The surface this nanobody covers on a Chromohalobacter DUF2218 domain-containing protein is a set of helices, where histidines and arginines flank a small hydrophobic patch, together with a neighboring stretch of accessible backbone. All structures and binding changes here are computed, and none has been measured.

Target: MPVSHAVVPTTSGSRYINRLCKHWQHKLNVAHDEHQGRVEFDTGVCRLRAEPDALHLSLEAVDAEAREHLEHVVAVHLVRMASREDVDVAWRRDDA

Starting nanobody: EVQLVESGGGVVQPGGSLRLSCAASGFTVSSYYMEWVRQAPGKGPEWVSSIFPDLNDILYADSVKGRFTISRDNSKNTLYLQMNSLRPEDTALYYCARGAKGETRIRGNLPDYSSQGTLVTVSS

The predicted pose of the binder on its target:
């Protein structure tokens, strides 16, 4: 399965996990606490992990098109929820 | 040719309502995330709302939550913003924007096309 990762520099990772997961929990299968989150989309799974100065993201998707789509969905939601901070989401793909 | 043409602006009293329309041509609105952005006189652009292709997933700026509703009509290829309970601070040039596709790096506001804007004035 195609996988992508991103490391987003921020000290607000736990807050973003909470906001993203609460946003999607009414539509999707979601689990989270203050340090980690998991969001199940139809075509993939996004995992979030907050560290003191970074938010780590991973996506595992059914195919490369789904991965590209979910990369965009997750990143744009994060950017818009981080309206007082310029977050920079750069995906790195793991397929060889 | 990609075009976004907005309409529906005007002058309303505080507490009033307006509905903005943004008609698209050259692309299918349901295939892109679409946004409303506003710019008050002397201020920078402020993001208002986004609607996404999947699940009709929707985001609002905190300043408009509960008062504004974004929607689209795919048969008319048109994006809407219903603005209720309008306040003087909502006075701005409102424009619609199409989000970029295919980027592996996302930062800030990166729409690839936007309309010219329609003025909304909220005053007594």
């Amino acid at each position: 399965m195609p996988v992508s990762h991103a490391v987003v520099p921020t000290t607000s990772g736990s807050r973003y996990i909470n906001r993203l997961c609460k946003h999607w929990q009414h539509k999707l299968n979601v689990a989270h606490d203050e340090h980690q989150g998991r969001v199940e989309f139809d075509t993939g799974v996004c995992r979030l992990r907050a560290e003191p100065d970074a938010l780590h993201l991973s996506l595992e998707a059914v195919d490369a098109e789904a991965r590209e789509h979910l990369e965009h969905v997750v990143a744009v939601h994060l950017v818009r929820m981080a309206s007082r901070e310029d977050v920079d989401v750069a995906w790195r793909r793991d397929d060889a | 040719e990609v075009q976004l043409v907005e309409s529906g602006g005007g002058v309303v009293q505080p507490g009033g309502s307006l509905r903005l329309s943004c008609a698209a041509s050259g692309f299918t609105v349901s295939s892109y995330y679409m946004e409303w952005v506003r710019q008050a006189p002397g201020k920078g652009p402020e993001w208002v709302s986004s609607i996404f292709p999947d699940l009709n997933d929707i985001l609002y700026a905190d300043s408009v939550k509960g008062r504004f509703t974004i929607s689209r009509d795919n048969s008319k290829n048109t994006l809407y913003l219903q603005m209720n309970s309008l306040r003087p601070e909502d006075t701005a040039l409102y424009y619609c924007a199409r989000g970029a596709k295919g980027e592996t790096r996302i930062r800030g506001n990166l729409p690839d096309y936007s309309s010219q804007g329609t003025l909304v004035t909220v005053s007594s």

Numbering runs sequentially along each chain, with no antibody scheme. Mutations are always in the binder, and the residues they touch are the target's.

Problem: Binder Y33 rests on target H72 and V76, and N109 hydrogen-bonds to R80. D57 hydrogen-bonds to H23, W24 and H77 and forms a salt bridge with K27. Is binding lower or higher after Y33L+D57L+N109E?

Solution: Far lower, the prediction says, with no reliable pose. Leucine cannot make aspartate's polar bonds, a plausible cause, though any of the three mutations could contribute. The starting design stays.

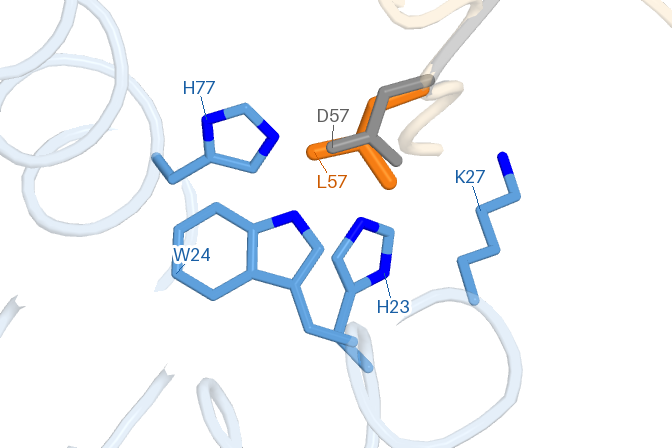
D57L laid onto the earlier pose near target H23, W24, K27 and H77, with the old side chain gray, the new orange and the target's residues blue. The close-ups each come from a single predicted structure, whose polar contacts are dashed; the text counts only contacts that most of the models share.

Problem: Binder G102 and E103 graze target E68 and H72, respectively, while I106 lies against A75 and V76. Would skipping G102P+E103K+I106V mean missing a better binder?

Solution: Yes, it is predicted to bind better and becomes the best design so far. P102 settles against E68 and H72, perhaps also stiffening its loop. K103 still only grazes H72, and V106 loses V76 but keeps A75 and a backbone bond to V89.

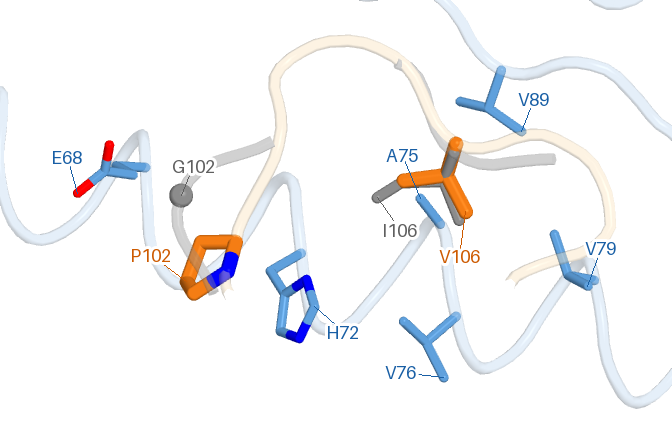
I106V and G102P beside target E68, H72, A75, V76 and V89.

Problem: Binder L59 nestles against target H23, H77 and R80. Would L59D outcompete the best design so far?

Solution: No, it is expected to lose badly, and no dependable pose emerges. Despite the positive R80 nearby, this spot probably needs leucine's nonpolar bulk more than a negative charge.

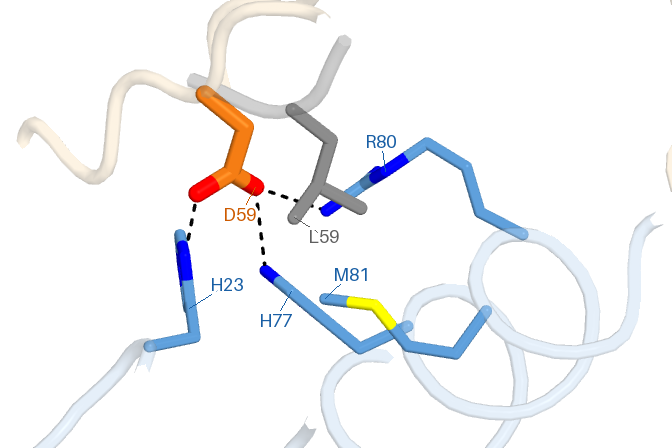
L59D among target H23, H77, R80 and M81.

Problem: Binder D57 ties together target H23, W24, H77 and K27. What should we expect from D57Q?

Solution: Much weaker predicted binding. Glutamine keeps hydrogen bonds to W24 and H77 and touches V73, but the H23 bond and K27 salt bridge disappear, and binder L55 leaves target L28. The site appears to need a short, charged side chain.

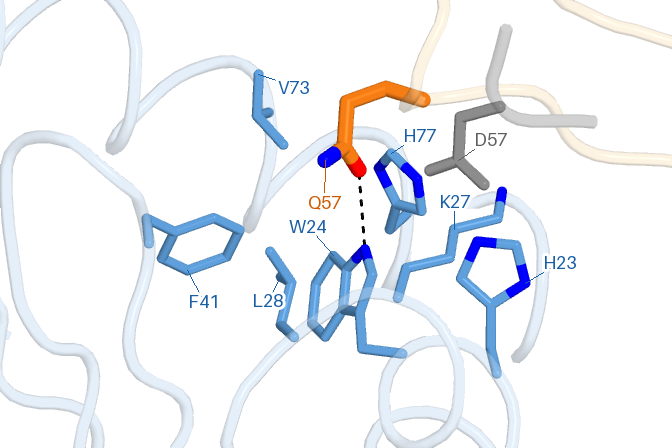
D57Q with target H23, W24, K27, L28, V73 and H77.

Problem: Binder Y33 covers target H72 and V76, while T104 pairs backbone to backbone with W91. Does the Y33D+T104R mutant bind less well than the best design so far?

Solution: No, it binds better in the model, and both mutations carry forward. D33 hydrogen-bonds to H72. R104 keeps the backbone pairing and lies against R93, possibly because arginines can stack despite their like charges. Either mutation could supply the gain.

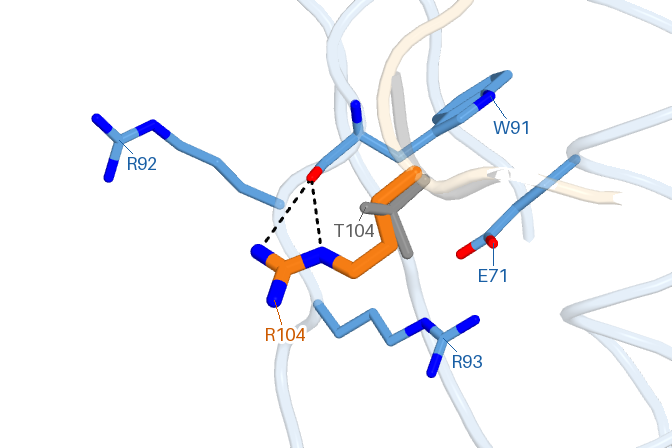
T104R near target E71, W91, R92 and R93.

Problem: Binder D33 hydrogen-bonds to target H72, R107 forms a salt bridge with D88, and G108's backbone bonds to D86. What does D33K+R107K+G108I do to affinity?

Solution: It sharply reduces predicted affinity and leaves the pose uncertain. Reversing the charge at 33 or crowding the loop at 108 could be responsible, but this mutant cannot separate the causes.

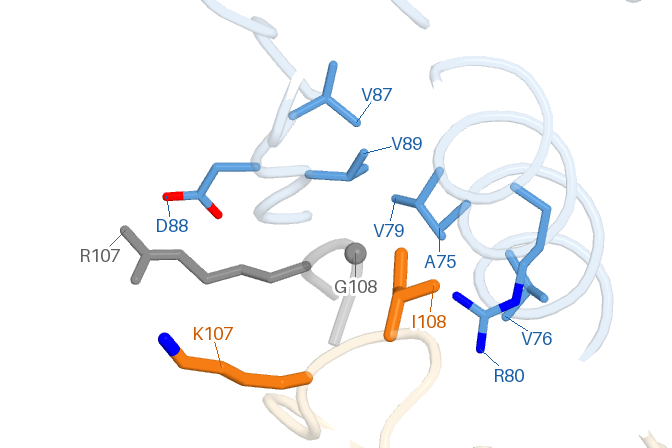
G108I and R107K laid onto the earlier pose near target V79, R80 and D88.

Problem: Binder F52 sits on target V76 and H77, D57 holds its polar network around H23, and P102 meets E68 and H72. Does binding rise or fall with F52G+D57Y+P102R?

Solution: Computed binding falls steeply, with no trustworthy pose to inspect. Removing an aromatic ring while pushing another into the aspartate's site may well disrupt the fit against the helices.

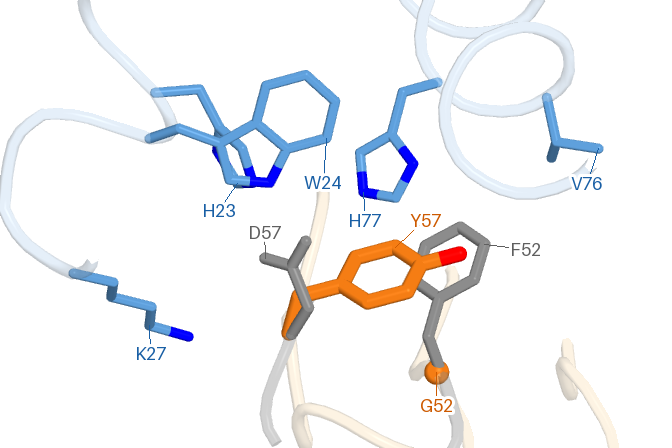
D57Y and F52G laid onto the earlier pose by target H23, W24, K27, V76 and H77.

Problem: Binder R104 pairs with the backbone of target W91 and leans on R93. Would leaving out R104G cost us a better binder?

Solution: No, predicted binding declines. Glycine keeps the backbone bond but cannot reach R93, and binder P102 slips off target E68. A side chain here seems to help, through contact or by restraining the loop.

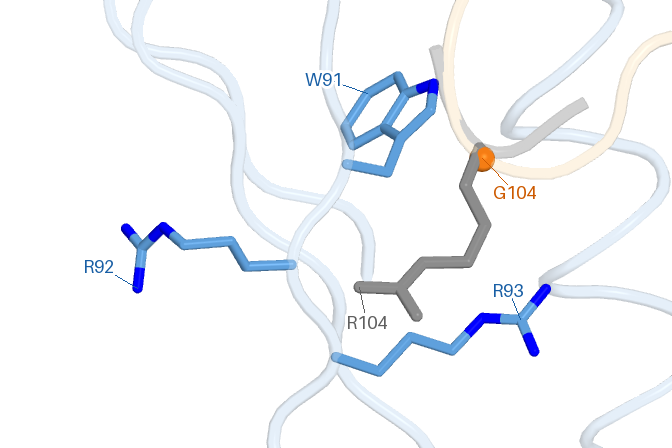
R104G beside target W91, R92 and R93.

Problem: Binder P102 touches target E68 and H72, R104 engages W91 and R93, and R105 rests on A90 and forms a salt bridge with D88. Would P102Y+R104K+R105T beat the best design so far?

Solution: No, the model has it losing. Y102 retains only E68, and neither K104 nor T105 holds a lasting contact, suggesting that this part of the loop loosens its grip.

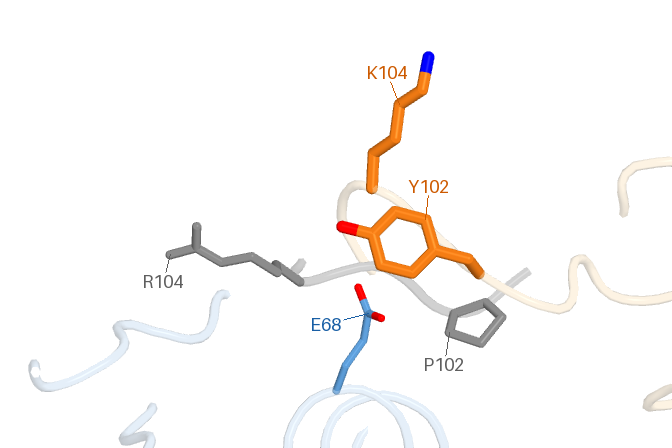
R104K and P102Y with target E68, the old binder laid onto the new pose.

Problem: Binder R104 lies alongside target W91 and R93. What is the expected outcome of R104K alone?

Solution: Comparable predicted binding, so arginine stays. Lysine makes the same contacts, suggesting that either long side chain serves and that the previous mutant's loss involves its other mutations.

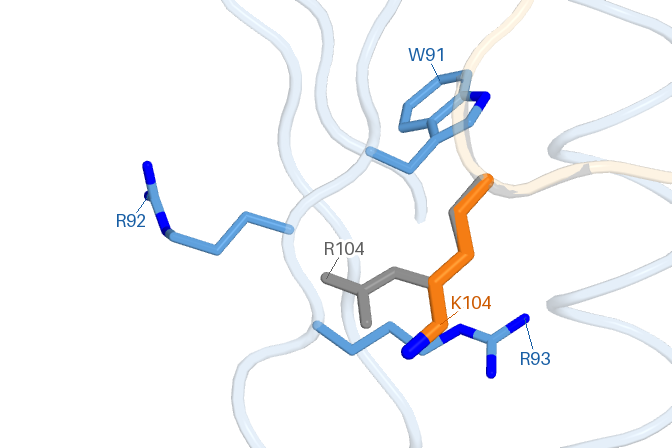
R104K next to target W91, R92 and R93.

Problem: Binder D54 hydrogen-bonds to target H69, D57 links H23, W24, K27 and H77, and R107 pairs with D88. Does D54R+D57I+R107K bind less well?

Solution: Yes, far less well by prediction, and no convincing pose appears. The blame cannot be divided, but the result fits the poor showing of every other replacement for D57.

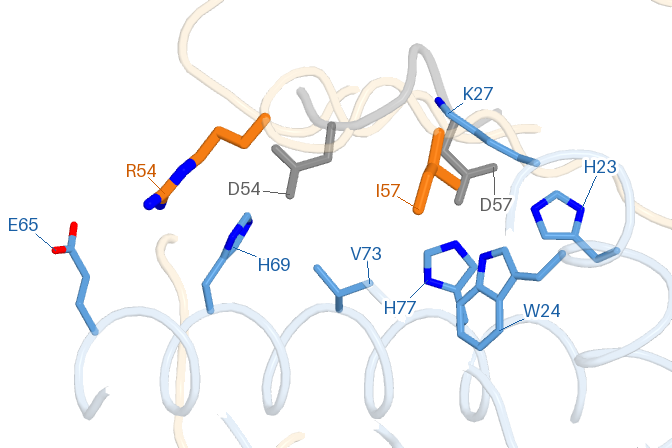
D57I and D54R near target H23, W24, K27, H69 and H77.

Problem: Binder V106 touches target A75 and V79 and pairs with the backbone of V89. How does V106L affect affinity?

Solution: Predicted affinity hardly moves, and valine stays. Leucine adds contact with V76 while binder P102 loses target E68, so the changes may cancel.

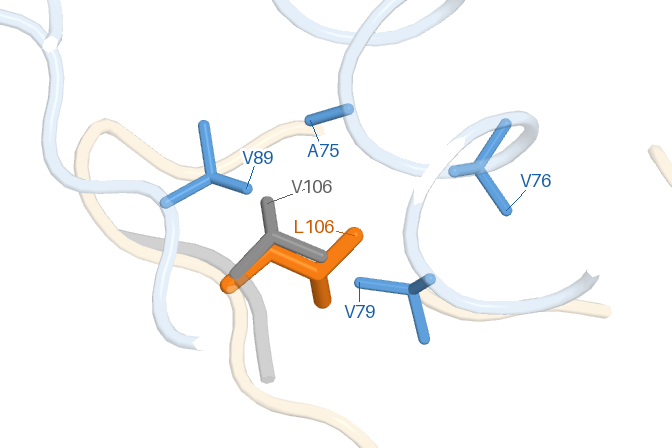
V106L against target A75, V76, V79 and V89.

Problem: Binder R105 contacts target D88 and A90, while P111 just brushes R80. Is binding lower or higher after R105K+P111W?

Solution: Neither; it is modelled as essentially the same, and the mutant is set aside. K105 loses the D88 salt bridge, and binder N109 loses its backbone bond to R80. Binder L110 now meets target V76, V79 and R80, which may compensate.

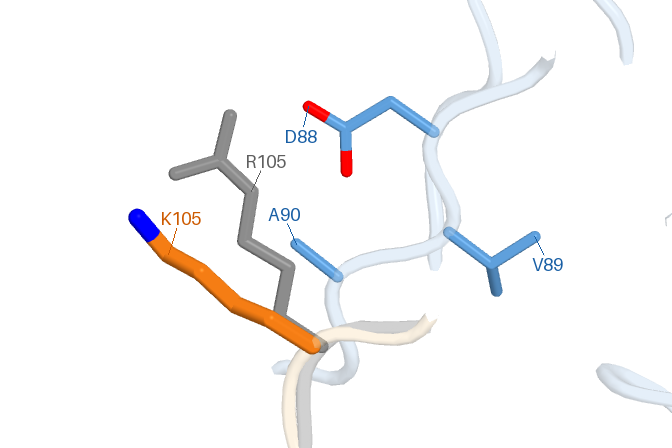
R105K beside target D88, V89 and A90.

Problem: Binder G108 makes a backbone hydrogen bond to target D86. Would dropping G108W mean overlooking an improvement?

Solution: No, computed binding weakens. Tryptophan only skims D86, the bond is gone, and binder P102 loses target E68. Glycine probably allows a loop shape that bulky residues resist.

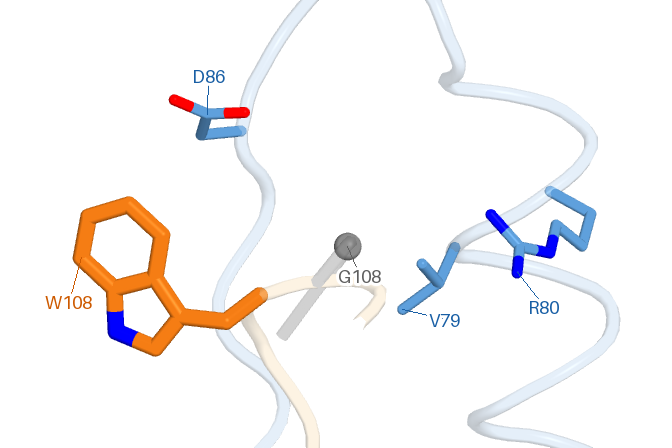
G108W near target V79, R80 and D86.

Problem: Binder P111 scarcely reaches target R80. Would P111F outcompete the best design so far?

Solution: Yes, it is predicted to, and the mutation carries forward. F111 makes no persistent target contact, so the benefit looks indirect: binder L110 settles onto target V76, V79 and R80, while N109 gives up its backbone bond to R80. The same shift accompanies P111W, where R105K may mask a gain.

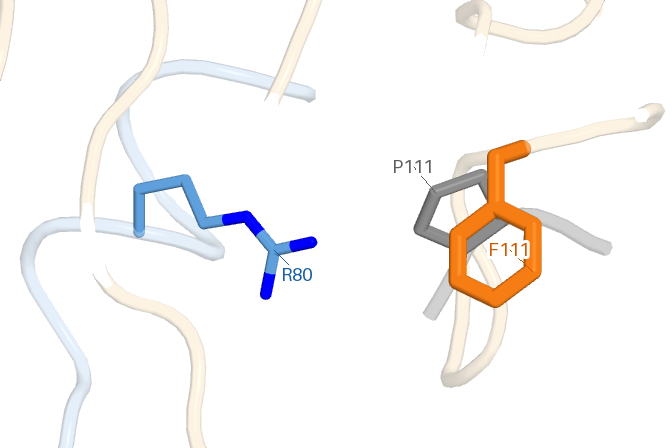
P111F with target R80.

Problem: Binder P102 rests on target E68 and H72, while V106 touches A75 and bonds to V89's backbone. What is the outlook for P102H+V106R?

Solution: Severely impaired binding, by prediction. H102 hardly reaches E68. R106 trades its old contacts for salt bridges with D86 and D88, and binder R104 loses W91 and R93. The new charge pairs apparently cannot replace the backbone pairing and nonpolar fit.

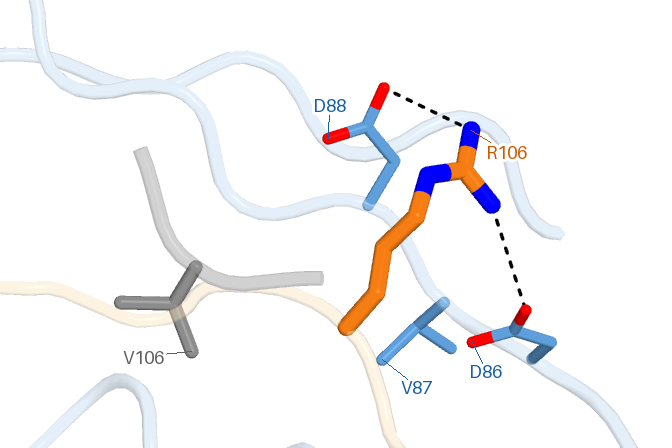
V106R near target D86, V87 and D88, the old binder laid onto the new pose.

Problem: Binder D33 bonds to target H72, R105 pairs with D88, and L110 covers V76, V79 and R80. Does D33N+R105Y+L110V bind less well than the best design so far?

Solution: Yes, less well in the model. Y105 finds H72, A75, V76, W91 and V89's backbone, but its salt bridge is gone, N33 lacks the hydrogen bond, and V110 keeps only V79. Binder D57 also loses its K27 salt bridge. These losses seem to outweigh the new contacts.

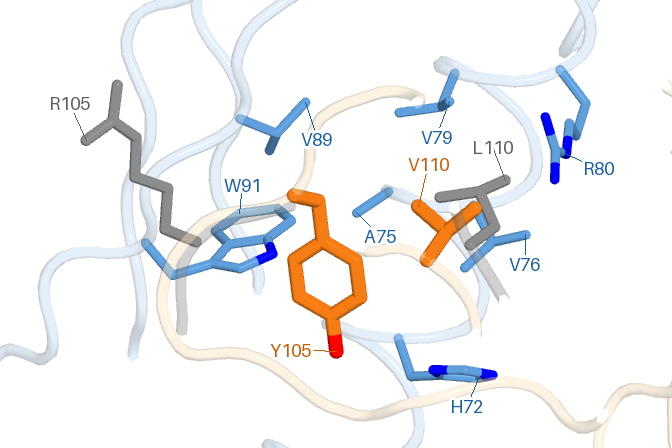
R105Y and L110V among target H72, A75, V76, V79, V89 and W91.

The best design overall carries Y33D+G102P+E103K+T104R+I106V+P111F. It has a confidently modelled interface and is predicted to bind far better than the start.

Final nanobody: EVQLVESGGGVVQPGGSLRLSCAASGFTVSSYDMEWVRQAPGKGPEWVSSIFPDLNDILYADSVKGRFTISRDNSKNTLYLQMNSLRPEDTALYYCARGAKPKRRVRGNLFDYSSQGTLVTVSS

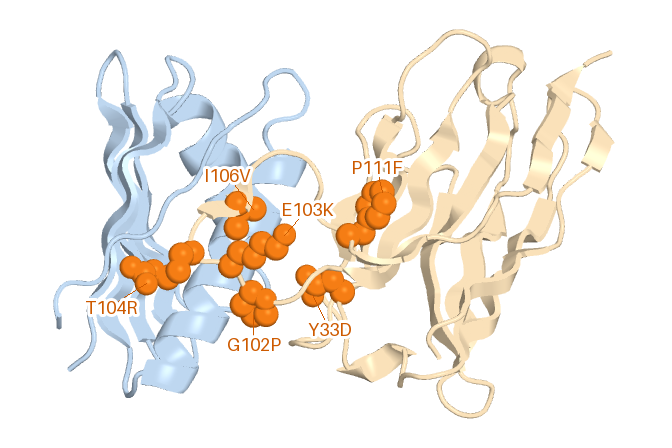
The final complex, with the target pale blue, the binder pale orange and side chains that differ from the start as orange spheres.

Against the target's helices, the predictions favor aspartate at binder position 57 for H23, W24, K27 and H77, with leucine beside it at 59. Binder F52 and L110 supply nonpolar cover around target V76, helped, it seems, by phenylalanine at 111. Binder D33 and P102 meet target H72, though neither is tested alone.

The binder's long loop does best with its backbone paired to target W91 and V89. The predictions favor arginine or lysine at binder position 104, valine or leucine at 106 and glycine at 108, with arginines retained at 105 and 107 facing target D88. They argue against replacing D57, putting an acid at 59, adding bulk at 108, or trading that backbone pairing for extra salt bridges.